A binder at this site on the DUF3782 domain-containing protein of Methanospirillum hungatei has to cover aromatic and aliphatic side chains while accommodating the charged and polar groups among them. The surface is largely helical, with adjoining loops, and places phenylalanine, leucine and tyrosine close to lysine, arginine and aspartate, which are costly to bury without a partner.

Target sequence: MDSEKSFRNGLAEILAGTGYSVQNFVTSDTKGVVFGRPAEIDIDVIIKGDRTIVVEIKSSVSKSDVFIFLKKVDFYRQISGKQVDNILMITPYIDDAARDIACQYNIIVCDTLSDIKPSIQKA

Starting nanobody (VHH) sequence: QVQLVESGGGLVQAGGSLRLSCVVSGSVSSRSLMGWYRQAPGKQRELVAAILSGGATDYVDSVKGRFTISKDNAKKTVYLQMNSLKPEDTADYFCNLTDFGKPSGQVWGQGTQVTVSS

All structures and binding outcomes were computational predictions, and none was measured in an assay. Residues are numbered sequentially along each chain, without an antibody numbering scheme.

In the starting model, binder L33, A50, L52 and D58 gathered around target F67, while binder R31, S32, L52, S53 and F100 met target Y105. CDR3 also reached target D74 and R77. Each variant was built on the best design so far, called the parent sequence, and compared with it.

## Variant 1: S30->Y

After S30->Y, the binder was predicted to bind far more loosely. In the parent sequence, this CDR1 serine only grazed target Q104 and Y105. The variant could not be placed reliably on the target, and such light original contacts did not explain so large a loss. Serine was retained.

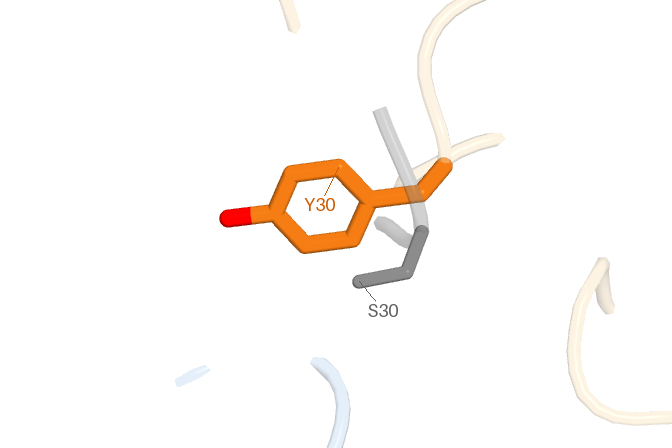
The S30->Y site, with no target residue near enough to draw; close-ups show the old side chain in gray, the new one in orange and target residues in blue. In every panel, a dashed line is a polar contact in that particular model; only those that persist from model to model count as bonds in the text.

## Variant 2: F100->E/S104->Q

Predicted binding by the F100->E/S104->Q variant fell far behind that of the parent sequence. In CDR3, F100 had rested against target L70 and Y105, and S104 against target R77. The variant gave no dependable complex and was dropped. Putting a carboxylate in a hydrophobic contact was a plausible cause, although neither mutation was tested alone.

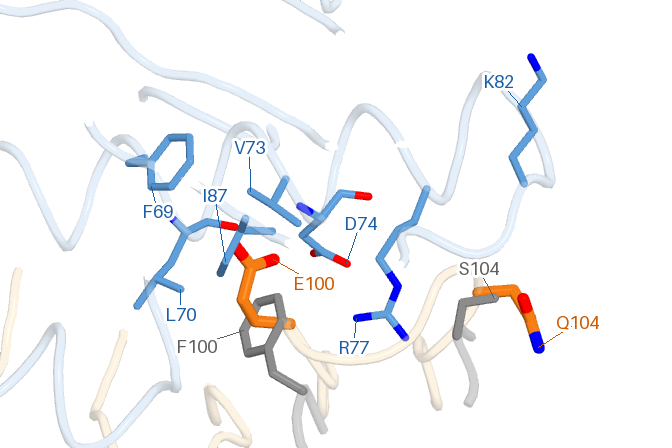
F100->E/S104->Q overlaid on the earlier design's pose, with target residues including L70, V73, D74 and R77.

## Variant 3: L33->V

L33->V, when placed in the parent sequence, shifted modelled binding sharply for the worse. The CDR1 leucine had contacted target F67 and K71, whereas the valine variant had no well-defined position on the target. Valine is shorter and branches nearer the backbone, so hydrophobicity without leucine's shape may have been insufficient. Leucine stayed.

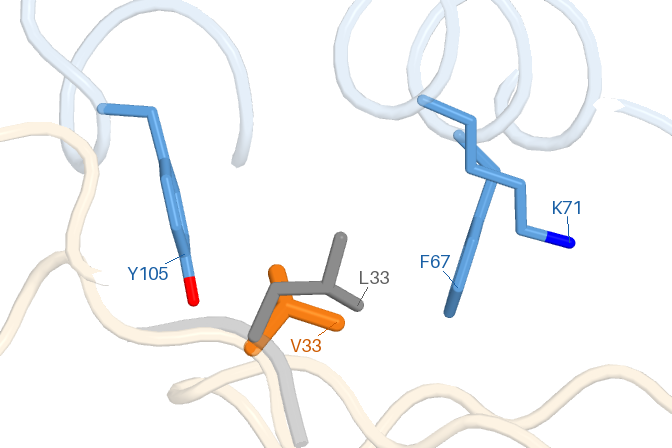
L33->V superimposed on the earlier design's pose, beside target F67, K71 and Y105.

## Variant 4: R31->I

With R31->I, the binder was expected to hold the target much more weakly. R31 in CDR1 had lain against target Y105, and no reliable arrangement emerged after its replacement. Arginine offers an aromatic ring a long, flexible chain and a flat cationic tip, which isoleucine probably could not mimic. The mutation was discarded.

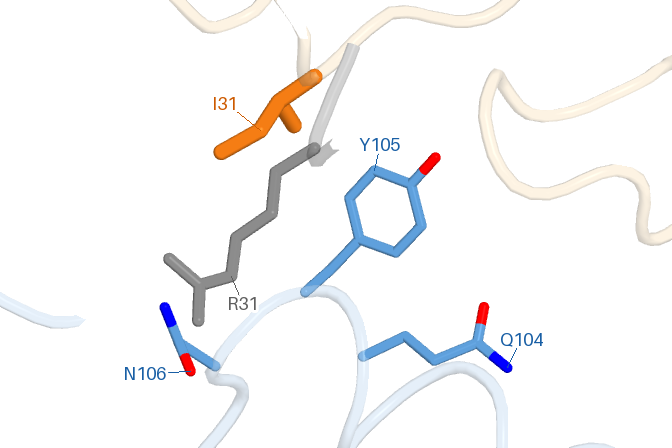
R31->I with target Q104, Y105 and N106.

## Variant 5: G54->A

Computed binding by the G54->A variant trailed that of the parent sequence. The CDR2 glycine had made only glancing contact with target Q104, and the variant's placement was uncertain. Glycine permits backbone conformations that other residues disfavor, which may have mattered in this loop, but the contacts did not establish a cause. Glycine was kept.

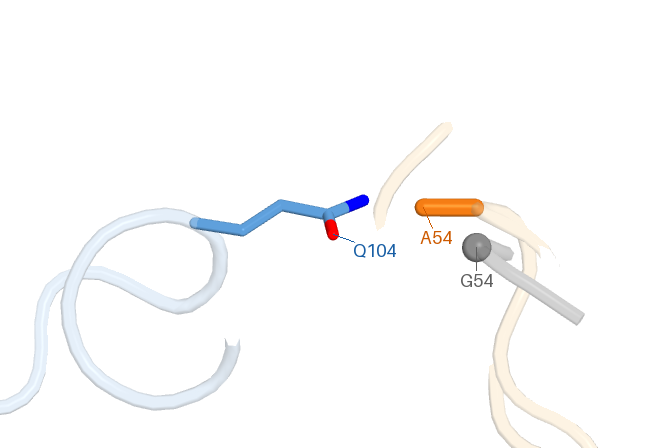
G54->A beside target Q104.

## Variant 6: R31->T

Introducing R31->T into the parent sequence moved predicted binding in a strongly unfavorable direction. The variant yielded no trustworthy complex in which to look for a substitute for arginine's contact with target Y105, and it was set aside. Threonine is polar, yet it fared like isoleucine, suggesting that short, branched side chains suited this position poorly regardless of polarity.

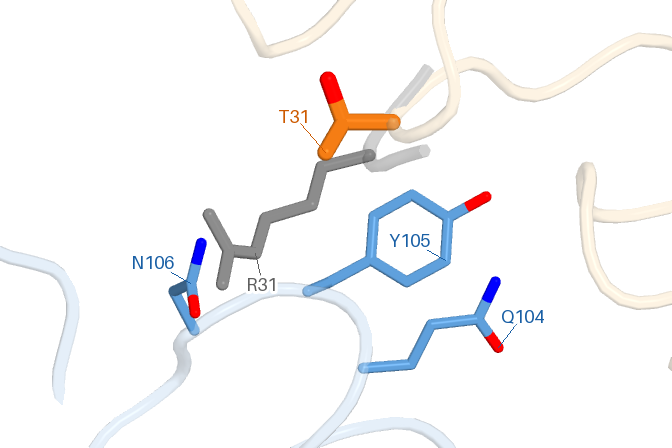
R31->T near target Q104, Y105 and N106.

## Variant 7: R31->N/S53->F

After R31->N/S53->F, modelled binding was far looser. Both positions had engaged target Y105, binder R31 by packing and S53 in CDR2 by side-chain and backbone hydrogen bonds. The variant could not be positioned with confidence and was not kept. Losing the arginine, losing the hydroxyl or adding a bulky ring could each have contributed.

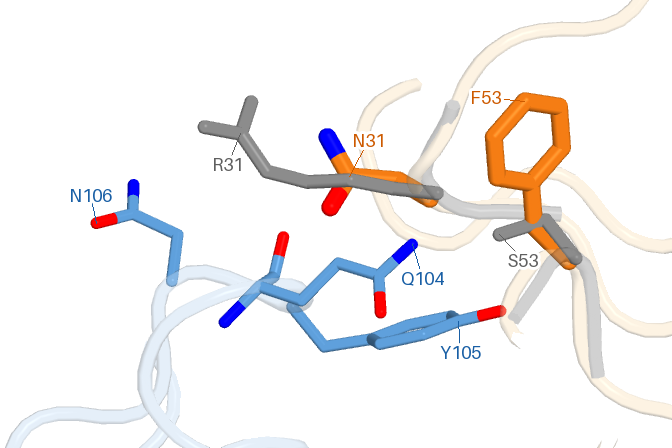
R31->N/S53->F laid over the earlier design's pose, with target Q104, Y105 and N106.

## Variant 8: T98->I/S104->G

Predicted binding by the T98->I/S104->G variant far surpassed that of the parent sequence. In CDR3, I98 lay against target D74, as threonine had. Binder S104 had packed against target R77, whereas G104 hydrogen-bonded to it through the backbone. Framework Q44 also gained contact with target P38.

Glycine may have let the loop turn its backbone toward the arginine, and isoleucine may have filled its space more fully, but their contributions were not separated. This variant became the parent sequence.

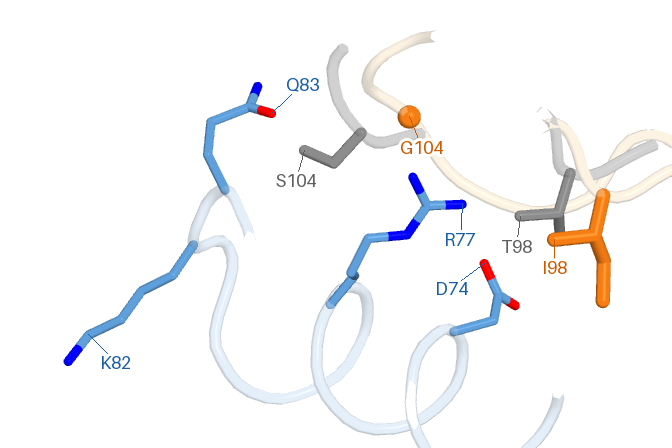
T98->I/S104->G with target D74, R77, K82 and Q83.

## Variant 9: L33->I/K102->S

L33->I/K102->S, when placed in the new parent sequence, shifted computed binding unfavorably. Binder I33 contacted target L70 in place of F67 and K71, while S102 in CDR3 preserved lysine's backbone hydrogen bond to target R77. Elsewhere, binder D58 lost its hydrogen bond to target S64. As with valine, early branching at position 33 may have been a poor fit, although the second mutation left this uncertain. Neither was carried forward.

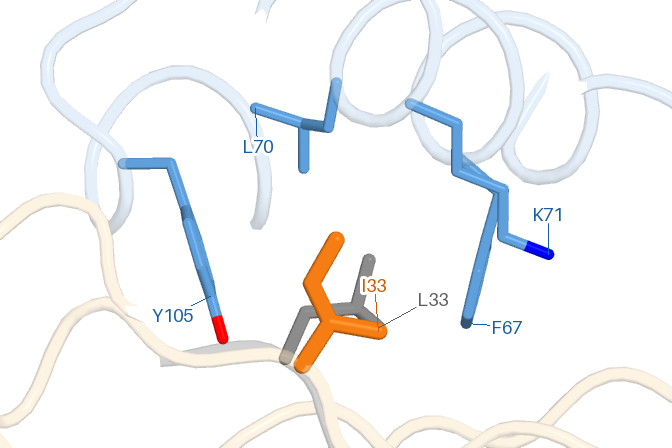
L33->I among target F67, L70, K71 and Y105.

## Variant 10: L52->V/D58->S

Following L52->V/D58->S, the binder was predicted to bind less tightly. In CDR2, V52 still reached target F67, I101 and Y105. Binder S58 kept contact with target F67 but lacked aspartate's hydrogen bond and packing with target S64. That loss, or a looser fit by valine, apparently outweighed a new hydrogen bond from framework Y37 to target K71. The pair was rejected.

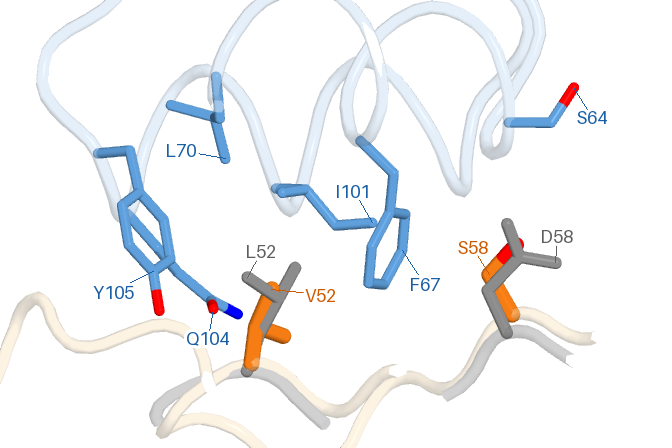
L52->V/D58->S with target residues including S64, F67, I101 and Y105.

## Variant 11: G54->S

Modelled binding by the G54->S variant fell short of that of the parent sequence. Serine formed a hydrogen bond with target Q104, which glycine had scarcely reached, so the contacts alone did not explain the decline. Together with the alanine result, it suggested that even a small side chain carried a conformational cost here. Glycine again remained.

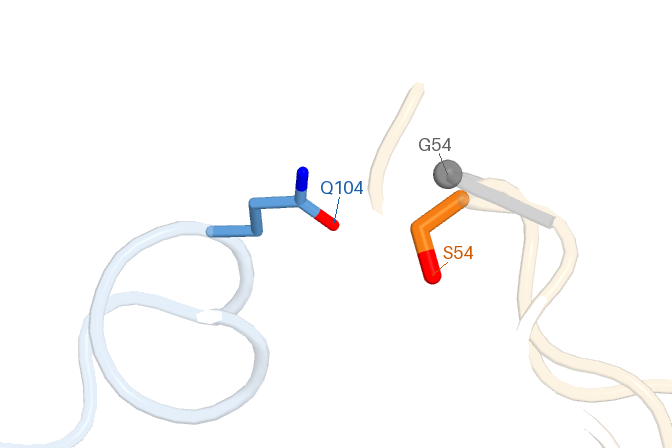
G54->S next to target Q104.

## Variant 12: D58->Y/I98->H

Placing D58->Y/I98->H in the parent sequence caused a large unfavorable shift in predicted binding. Binder D58 had hydrogen-bonded to target S64 and touched F67, while binder I98 had contacted target D74. No credible binding geometry was obtained, and the variant was dropped. Either new ring might have crowded the interface, but the responsible mutation could not be identified.

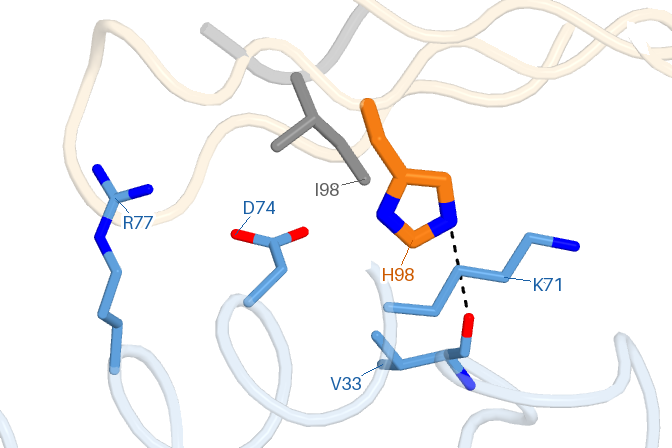
I98->H with target V33, K71, D74 and R77.

## Variant 13: S30->N

After S30->N, the binder was expected to bind about as before. Where serine had only brushed the target, N30 made a backbone hydrogen bond to target Q104. The bond between binder D58 and target S64 disappeared, possibly offsetting that gain. Position 30 thus accommodated a modest polar replacement, but the parent sequence stayed unchanged.

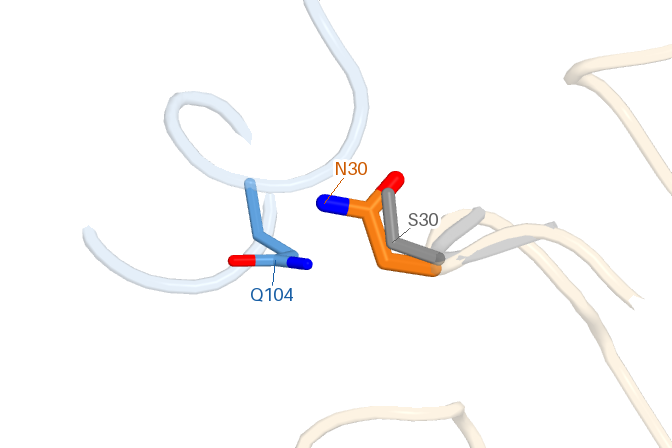
S30->N beside target Q104.

## Variant 14: S30->G/S53->I

Computed binding by the S30->G/S53->I variant lagged far behind that of the parent sequence. Binder G30 had only marginal contact with target Q104. Binder I53 kept the backbone hydrogen bond to target Y105, but packing replaced serine's side-chain hydrogen bond. The missing hydroxyl was a plausible cause, consistent with variant 7, although glycine could also have loosened CDR1. Both serines were retained.

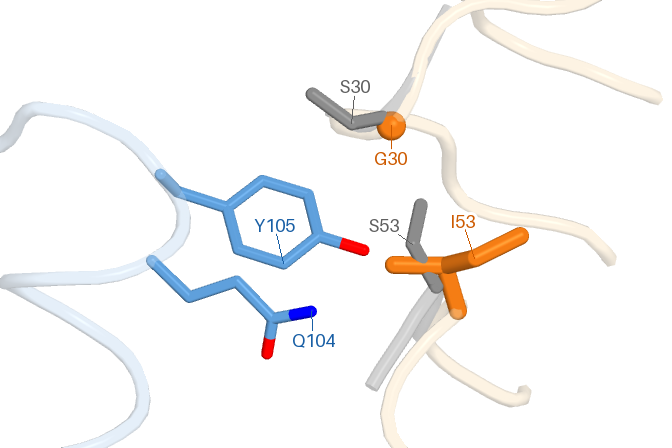
S30->G/S53->I with target Q104 and Y105.

## Variant 15: T57->V/D99->S

T57->V/D99->S, once in the parent sequence, shifted modelled binding steeply downward. V57 in CDR2 maintained the backbone hydrogen bond to target K63. In CDR3, D99 had just skimmed target R77, and S99 made similarly faint contact with target D74 and R77.

Larger changes appeared nearby: binder F100 lost its packing with target V73 and D74, and binder K102 lost its backbone hydrogen bond to target R77. A new bond between the backbones of binder E46 and target G36 did not compensate. D99 may have helped to organize CDR3, though it was not mutated alone. The variant was discarded.

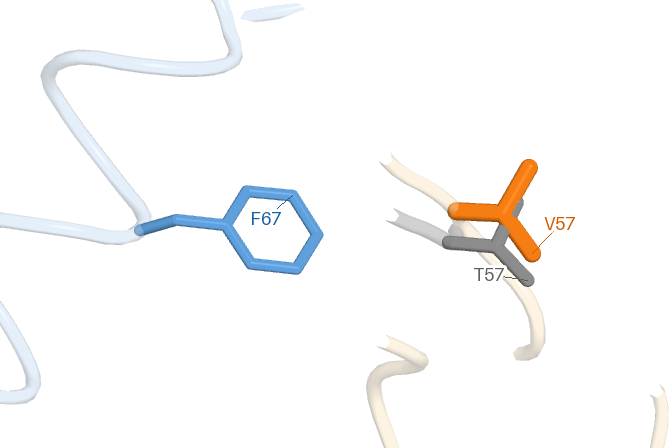
T57->V with target F67.

## Variant 16: Q106->N

After Q106->N, the binder was predicted to bind more tightly. The CDR3 glutamine had made only slight contact with target V33, D74 and Q78. Asparagine, shorter by a methylene group, both packed against target D74 and hydrogen-bonded to it. The shorter chain probably put the same amide chemistry at a better distance from the aspartate. This mutation was added to the parent sequence.

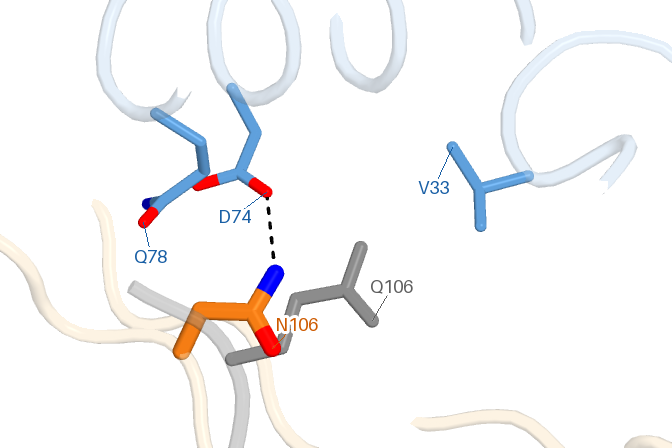
Q106->N with target V33, D74 and Q78.

## Variant 17: L52->Q

Predicted binding by the L52->Q variant was far below that of the parent sequence. Leucine had bridged target F67, I101 and Y105, and the glutamine variant settled into no convincing complex. An amide is costly to bury without hydrogen-bond partners, which probably made it a poor match for this hydrophobic patch. Leucine was kept.

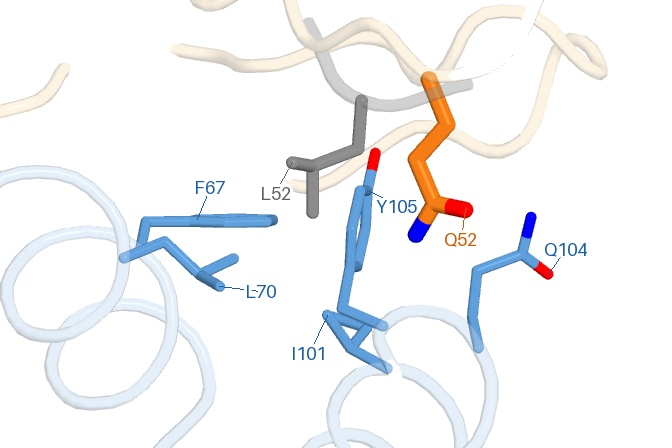
L52->Q among target F67, L70, I101, Q104 and Y105.

## Variant 18: A50->Y

A50->Y, when introduced into the parent sequence, shifted computed binding for the worse. The CDR2 tyrosine contacted target F67, as alanine had, but binder L52 and A56 lost their contacts with that ring. Binder L33 gained contact with it, binder R31 reached target N106, and framework Y37 exchanged its hydrogen bond to the backbone of target V33 for one to target K71. The larger side chain appeared to displace its neighbors from F67, and it was not adopted.

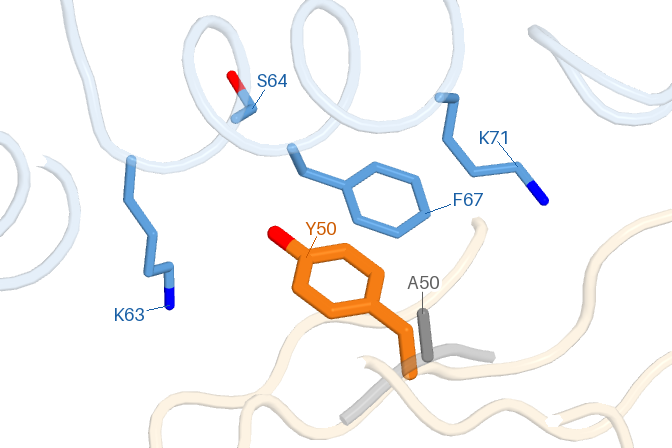
A50->Y with target K63, S64, F67 and K71.

## Final design and preferences of the site

The best design carried T98->I/S104->G/Q106->N, all in CDR3. It was predicted to bind far better than the starting nanobody, and its interface was modelled with confidence.

Final sequence: QVQLVESGGGLVQAGGSLRLSCVVSGSVSSRSLMGWYRQAPGKQRELVAAILSGGATDYVDSVKGRFTISKDNAKKTVYLQMNSLKPEDTADYFCNLIDFGKPGGNVWGQGTQVTVSS

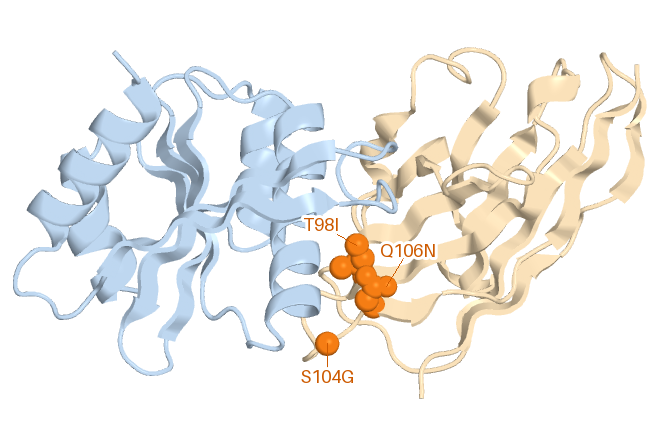
The whole final complex, with the target in pale blue, the binder in pale orange and the side chains that differ from the start as orange spheres.

The predictions favored closely fitted hydrophobic side chains over the target's nonpolar surface. In the final model, binder L52 spanned target F67, I101 and Y105, with the small A50 and A56 alongside. Binder L33 lay against target L70 and K71, and binder F100 covered target L70, V73, D74 and Y105. Around target Q104 and Y105, the favored binder residues were a long arginine at 31, a hydrogen-bonding serine at 53 and glycine at 54.

At target D74 and R77, the predictions favored a short amide at binder position 106 and the combination of isoleucine at 98 with glycine at 104. The backbone of binder D99 and K102 held target R77. Binder T57 and D58 added hydrogen bonds to target K63 and S64, respectively, while framework Y37, W108 and Q44 met the target loop residues V33 and P38.

Single mutations argued against short, branched residues at binder positions 31 and 33, a polar amide at 52, tyrosine at 30 or 50, and even small side chains at 54. Evidence for keeping binder S53, D58, D99 and F100 came only from paired mutations and was less certain. Overall, the predictions favored preserving the fit around target F67 and Y105 while refining the CDR3 contacts with target D74 and R77.